User: What chemical problem does a nanobody face on the response regulator receiver domain-containing protein of Fulvimarina manganoxydans?

Model: The site mixes greasy helical side chains with acidic ones, beside a loop. A binder must cover the hydrophobic surface without burying charges unpaired. All structures and changes in binding here are computed, and none is confirmed by measurement.

User: The target sequence is: MTQTKRLGVLVVESDPLLLLFASDAAADAGLIPYEARDSARALQILNQDERDDLGTIFVDTDLAERADGMDLAWTVHRLRPDIRIVVTSAGRTPDPKTMPPGCIYFGKPYNIYDLMSLLREAFSASAD

The starting nanobody, numbered sequentially rather than by an antibody scheme, is: QVQLQESGGGLVQAGGSLRLSCAASGRISSNLVMGWFRQAPGKEREFVTAISLSSGRTNYADSVKGRFTISRDNAKNTAYLQMNSLKPEDTAVYYCAGLGYDPDNPNRIPTYWGQGTQVTVSS

Here is the predicted structure of the unmutated complex.
């Protein structure tokens, strides 16, 4: 076993209060949150010189007008297939064909304990 | 439900300081995030700063970094905003906001708003 588990979680959420709330859930799950309020900032973080500690992205598909969160999820799937993708949105579960293969959907509203459990499971799966 | 009790605000000369307080009461979860937004005349409401009461994690709008400091007192479920080096462009109504898990409605993460307090910075 030569690969260190990647503890980084990129949390992408345009609501600045919900961003801190979700980042706390990641931290409470034993992970390292990186925060972005839009797709542009998220891509900057992803492109920082071999962001080797990112194992998971948690993206709200209801991002502000600059970029669609589902478009960001597809971009990550193409460019960084090593990153586990979790998407969240309000409303009904999206058609699986519109989501990247292997993407996990986690619908709103959610509670913090369910979010923590999801993030721990996503982290554990990426380590295998 | 959560209620937010704001205090502070007022008139101050440029370069001066003010401290705002926001106390949360009611059925408060341990994961409450609290912060401030502000709205100047003729402008949209904008984010200023926030703090997690549970972790102490913070974030700041770029326009206030280095001048404003948010802090917490968990025994009182209270956030404080220390505003230093105030400028006329900081003039606005400041609204306390809170977001947190509702233990009586576990599928909700509502946002709570205070009534707002006027901060006026004269040149």
């Amino acid at each position: 076993m030569t690969q260190t588990k990647r503890l980084g979680v990129l949390v992408v959420e345009s609501d600045p209060l919900l961003l801190l709330f979700a980042s706390d859930a990641a931290a409470d799950a034993g992970l390292i949150p990186y925060e972005a309020r839009d797709s542009a900032r998220a891509l900057q973080i992803l492109n920082q010189d071999e962001r080797d500690d990112l194992g998971t992205i948690f993206v709200d598909t209801d991002l502000a007008e600059r970029a669609d969160g589902m478009d960001l999820a597809w971009t990550v799937h193409r460019l960084r297939p090593d990153i586990r993708i979790v998407v969240t949105s309000a409303g009904r579960t999206p058609d699986p064909k519109t989501m990247p293969p292997g993407c996990i959907y986690f619908g709103k509203p959610y509670n913090i304990y369910d979010l923590m459990s999801l993030l721990r499971e996503a982290f554990s799966a990426s380590a295998d | 439900q959560v209620q937010l009790q704001e205090s502070g605000g007022g008139l101050v000369q440029a370069g001066g300081s003010l401290r705002l307080s926001c106390a949360a009461s009611g059925r408060i979860s341990s994961n409450l995030v609290m912060g401030w937004f502000r709205q100047a005349p003729g402008k949209e409401r904008e984010f200023v700063t926030a703090i997690s009461l549970s972790s102490g994690r913070t974030n700041y709008a770029d326009s206030v970094k280095g001048r404003f400091t948010i802090s917490r007192d968990n025994a009182k479920n209270t956030a404080y905003l220390q505003m230093n080096s105030l400028k006329p462009e900081d003039t606005a109504v400041y609204y306390c906001a809170g977001l947190g898990y509702d233990p009586d409605n576990p599928n909700r993460i509502p946002t709570y708003w205070g009534q707002g307090t006027q901060v006026t910075v004269s040149s």

The first round changes the binder's asparagine 31 to valine and valine 33 to leucine in CDR1, plus leucine 99 to tryptophan and isoleucine 109 to methionine in CDR3. All originally touch target Phe21, with Val33 and Leu99 also against target Leu17. Say whether this hurts or helps.

Model: It hurts predicted binding, so the start remains the working design. The pose shifts, Val31 and Met109 find no lasting partners, and Leu33 lets go of target Leu17. No single substitution can be blamed.

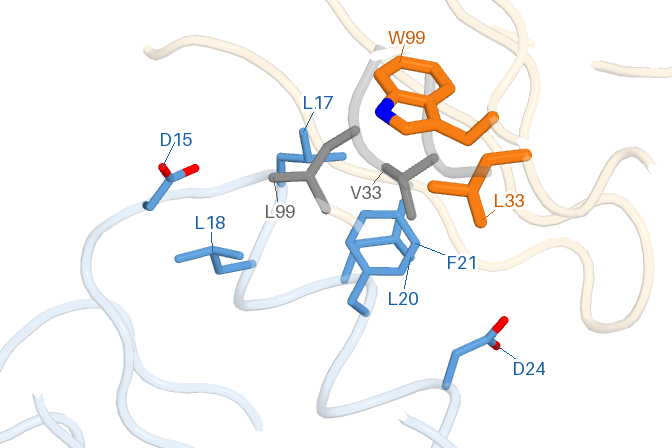
Valine 33 to leucine and leucine 99 to tryptophan near target Leu17, Leu20 and Phe21, with old side chains gray, new ones orange and target residues blue. Only one of the repeated predictions is pictured each time, with dashes for its possible hydrogen bonds; a bond that most other predictions lack is treated as absent in the text.

User: CDR2's Ser54 grazes target Asp24. How does serine 54 to tyrosine compare with the working design?

Model: It matches it closely in predicted affinity and is not kept. Tyrosine lies against target Asp24 and Asp28 and hydrogen-bonds to the latter, perhaps only repaying the cost of displacing water.

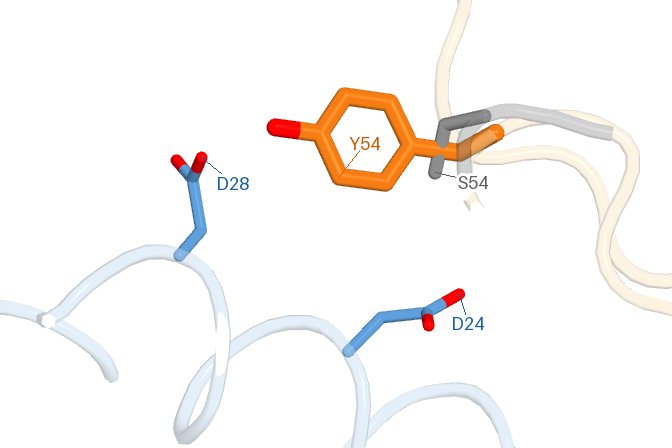
Serine 54 to tyrosine, with target Asp24 and Asp28.

User: Take valine 33 to proline, isoleucine 51 to lysine, asparagine 59 to aspartate and asparagine 107 to arginine. Val33 covers target Leu17, Leu20 and Phe21, CDR2's Ile51 and Asn59 skim the target, and CDR3's Asn107 rests on target Pro109. Is binding unaffected?

Model: No, it is predicted to drop, and the set is discarded. Pro33 preserves the packing and Arg107 pairs with target Asp114, but binder Asn31 leaves target Phe21 and Ile112. Lost packing may outweigh the new salt bridge.

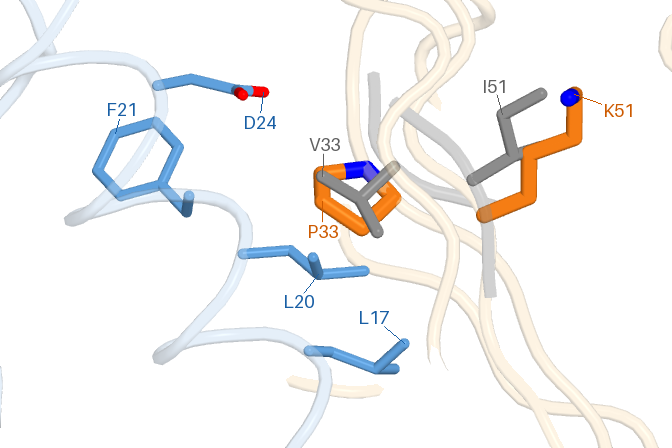
Valine 33 to proline and isoleucine 51 to lysine, with target Leu17, Leu20 and Phe21.

User: Binder Asn31 sits against target Phe21 and Ile112. Does asparagine 31 to tryptophan help or hurt?

Model: Neither, by prediction, so asparagine stays. The ring finds no stable contact, while neighboring binder Leu32 picks up target Phe21, possibly compensating.

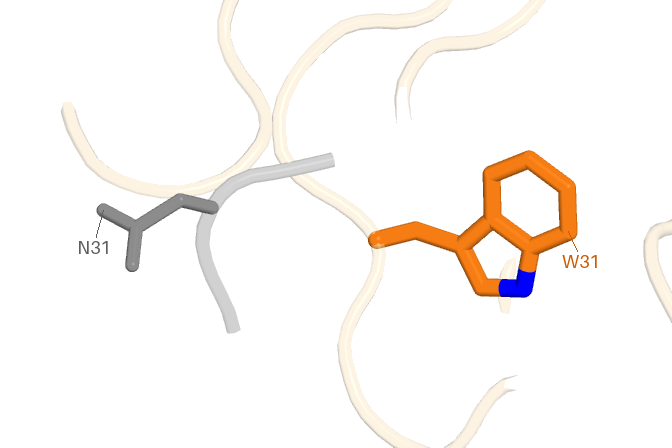
Asparagine 31 to tryptophan, with the old binder overlaid on the new pose and no target residue near enough to draw.

User: Binder Ile51 only brushes target Leu20. Is isoleucine 51 to valine worse?

Model: No, the two are comparable in the model, and isoleucine stays. Valine is just as peripheral, so the missing carbon probably matters little.

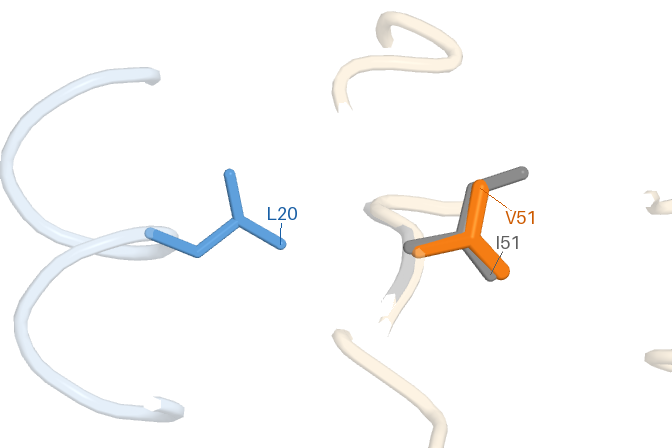
Isoleucine 51 to valine, with target Leu20.

User: Now alanine 50 to leucine and serine 54 to lysine in CDR2, with proline 106 to glutamate and isoleucine 109 to tyrosine in CDR3. Ile109 contacts target Phe21 and Tyr110, while the others hardly reach the target. Say whether this hurts or helps.

Model: It helps predicted binding and becomes the working design. Leu50 covers target Pro16 and Leu17, Lys54 forms a salt bridge with target Asp28, and Glu106 hydrogen-bonds to target Asn111. Tyr109 spans target Leu18, Phe21, Pro109 and Tyr110, hydrogen-bonding to Tyr110's backbone. Fuller packing and charge pairing both plausibly contribute, but this round cannot separate them.

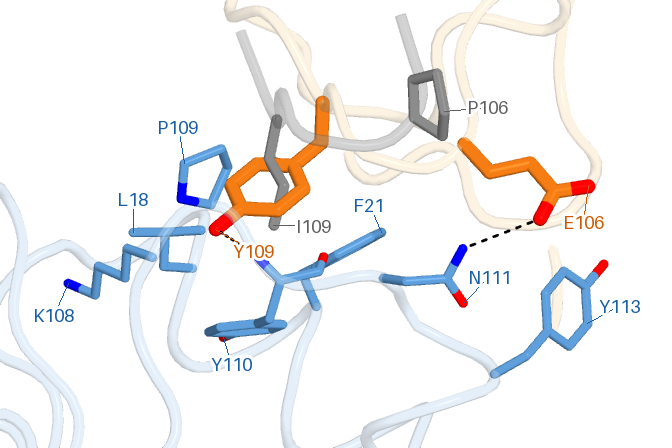
Isoleucine 109 to tyrosine and proline 106 to glutamate, with target Leu18, Phe21, Tyr110 and Asn111.

User: CDR2's Ser52 touches target Leu20 and hydrogen-bonds to Asp24. How does serine 52 to leucine compare?

Model: It falls far short in predicted affinity and is rejected. No reliable pose emerges, so its contacts are unknown. Leucine cannot replace the hydroxyl's hydrogen bond and probably crowds the carboxylate.

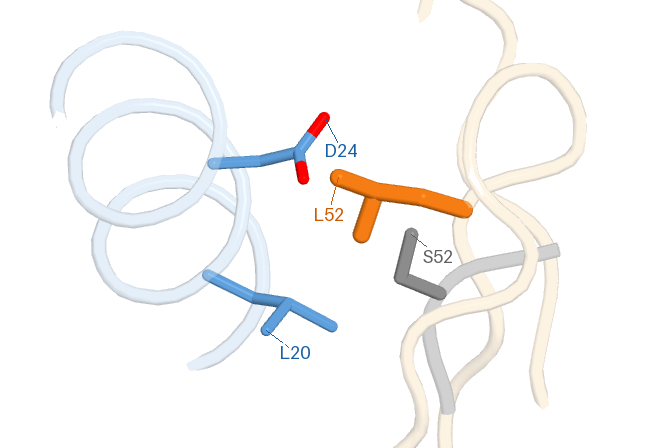
Serine 52 to leucine, with target Leu20 and Asp24.

User: Binder Lys54 pairs with target Asp28. Would reverting lysine 54 to serine leave binding unaffected?

Model: No, computed binding drops, so lysine stays. Serine merely grazes target Asp24. Since tyrosine's hydrogen bond earlier brings no gain, the positive charge seems to be what counts.

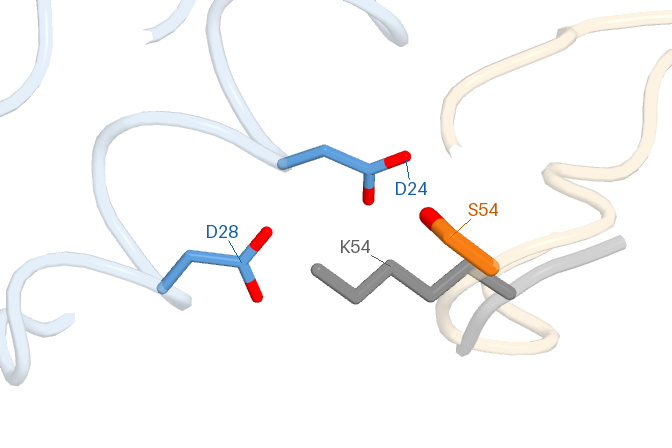
Lysine 54 to serine, with target Asp24 and Asp28.

User: Does asparagine 31 to arginine, at the binder position lying on target Phe21 and Ile112, help or hurt?

Model: It helps, according to the prediction, and is carried forward. Arginine forms a salt bridge with target Asp28. Its reach and charge likely supply what asparagine and tryptophan cannot.

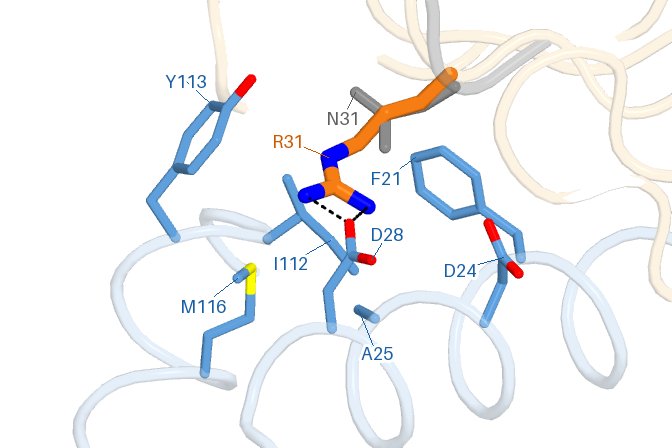
Asparagine 31 to arginine, with target Phe21, Asp28 and Ile112.

User: Consider serine 30 to tyrosine, valine 33 to alanine, serine 55 to leucine and arginine 57 to methionine. In CDR1, Ser30 skims target Tyr113 and Val33 covers Leu20 and Phe21. In CDR2, Ser55 hydrogen-bonds to target Asp24, and Arg57 pairs with Asp24 and Glu35. Is this variant worse?

Model: Yes, far worse by prediction, and it is dropped. The model yields no trustworthy pose. Stripping the target's acids of polar partners is a plausible cause, though the other substitutions may share the blame.

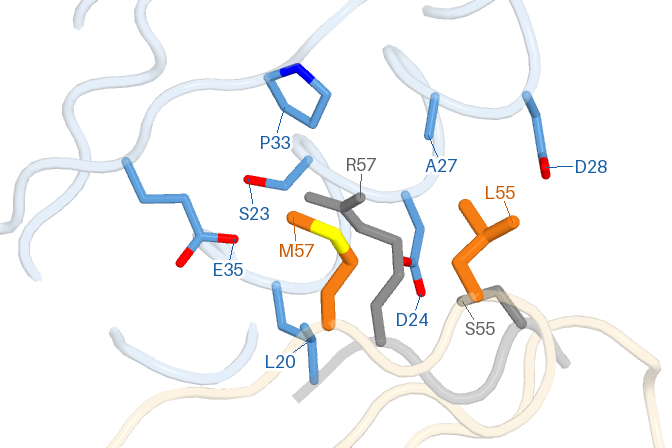
Arginine 57 to methionine and serine 55 to leucine, with target Asp24 and Glu35.

User: Binder Arg31 bridges to target Asp28. Say whether arginine 31 to alanine hurts or helps.

Model: It hurts predicted binding badly, so arginine remains. Alanine holds no contact, and binder Tyr101 also leaves target Phe21. This supports a need for a long, positive side chain.

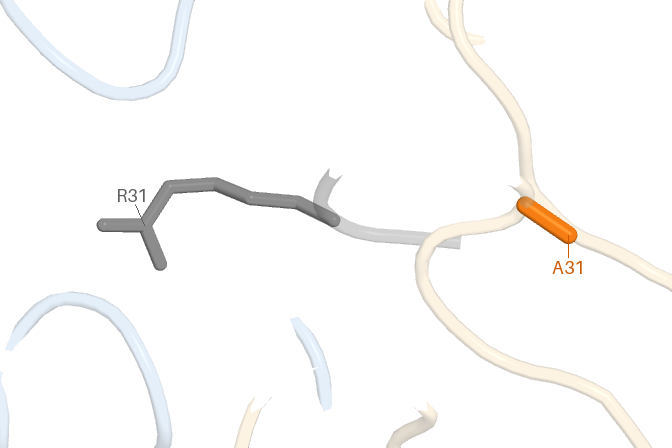
Arginine 31 to alanine, with the old binder overlaid on the new pose and no target residue near enough to draw.

User: Binder Leu99 nestles against target Leu17 and Phe21. How does leucine 99 to tryptophan compare on its own?

Model: Its expected affinity falls far below the working design's, so leucine stays. Tryptophan touches the same residues, but the binder's framework Phe37 loses target Pro16 and Leu17. The bulky ring probably props the surfaces apart.

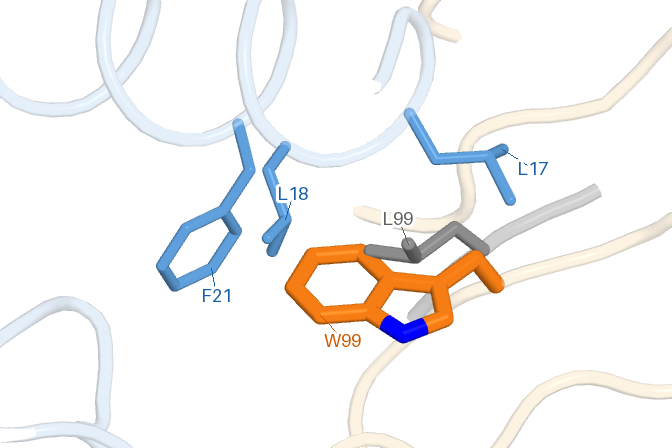
Leucine 99 to tryptophan, with target Leu17, Leu18 and Phe21.

User: Next come lysine 54 to arginine, arginine 57 to histidine, glycine 98 to serine and asparagine 107 to leucine. Lys54 pairs with target Asp28, and Arg57 with Asp24 and Glu35. CDR3's Gly98 brushes target Leu17, and Asn107 hydrogen-bonds to target Asn111's backbone. Is binding unaffected?

Model: No, modelled binding drops, and none is kept. Arg54 retains the salt bridge, Ser98 stays marginal, and Leu107 trades the hydrogen bond for packing on the target loop. His57, shorter and mostly neutral, loses arginine's salt bridges, making it a likely but unproven culprit.

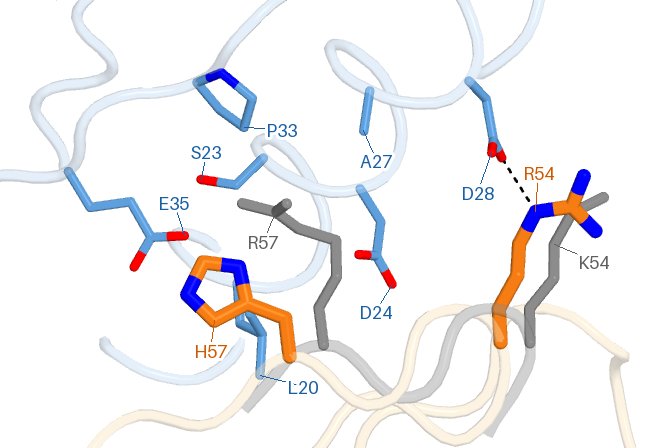
Arginine 57 to histidine and lysine 54 to arginine, with target Asp24, Asp28 and Glu35.

User: CDR2's Leu53 has no consistent target contact. Does leucine 53 to methionine help or hurt?

Model: It helps in the prediction and joins the working design. Methionine has no consistent contact either. Binder Arg31 gains packing on target Ile112, but the contacts do not clearly explain the improvement.

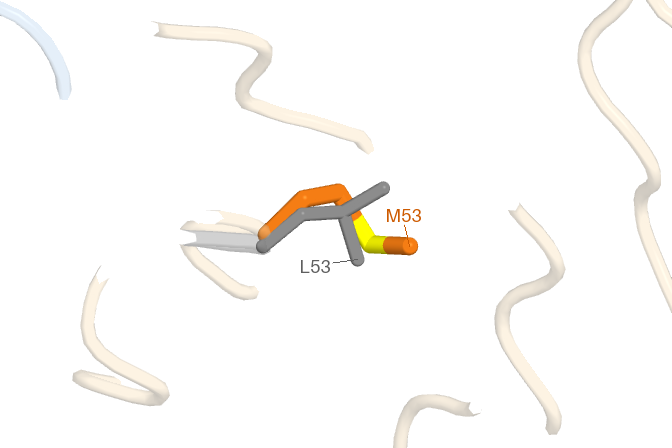
Leucine 53 to methionine, with no target residue near enough to draw.

User: Binder Leu99 now contacts target Leu17, Leu18 and Phe21. Is leucine 99 to tryptophan worse in this background?

Model: Yes, it is predicted to be much worse, and leucine is retained. Tryptophan misses target Leu18, and binder Phe37 again loses target Pro16 and Leu17, reinforcing the idea that space is tight.

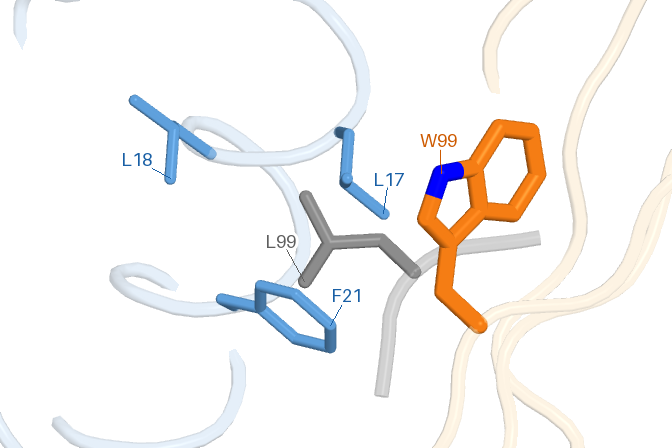
Leucine 99 to tryptophan, with target Leu17, Leu18 and Phe21.

User: Binder Tyr109 lies across target Leu18, Phe21, Pro109 and Tyr110. Say whether tyrosine 109 to glycine hurts or helps.

Model: It hurts predicted binding severely, so tyrosine stays. Glycine keeps none of that packing, presumably leaving a gap between the target's helix and loop and loosening CDR3.

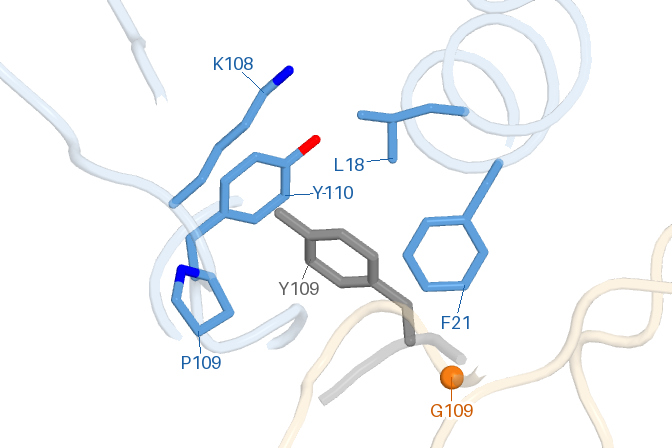
Tyrosine 109 to glycine, with target Leu18, Phe21, Pro109 and Tyr110.

User: Which design is best overall, and what does this target want?

Model: The best carries Arg31, Leu50, Met53, Lys54, Glu106 and Tyr109. It is predicted to bind far better than the start, with a confidently modelled interface. Its sequence is: QVQLQESGGGLVQAGGSLRLSCAASGRISSRLVMGWFRQAPGKEREFVTLISMKSGRTNYADSVKGRFTISRDNAKNTAYLQMNSLKPEDTAVYYCAGLGYDPDNENRYPTYWGQGTQVTVSS

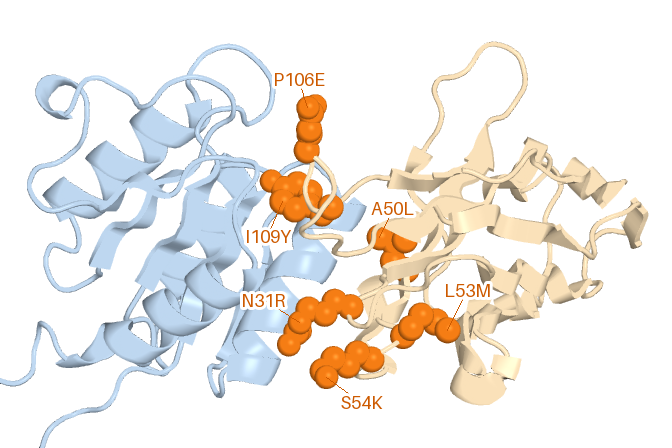
The final complex, with the target pale blue, the binder pale orange and side chains that differ from the start as orange spheres.

Model: The predictions favor fitted hydrophobic side chains over target Pro16, Leu17, Leu18, Leu20 and Phe21, supplied by binder Val33, Phe37, Phe47, Leu50 and Leu99. The binder's aromatic Tyr101 and Tyr109 extend that cover toward the target loop.

For the target's acids, they favor small hydroxyls at binder positions 52 and 55 facing Asp24, Arg57 reaching Asp24 and Glu35, and Arg31 pairing with Asp28. Lysine also beats serine at binder position 54, although its salt bridge is not a steady feature of the final model. Methionine is preferred at 53 for unclear reasons.

They argue against tryptophan at binder position 99, leucine at 52, and cutting back Arg31 or Tyr109. Replacing Ser55 or Arg57 also looks risky, though that evidence comes only from combined substitutions.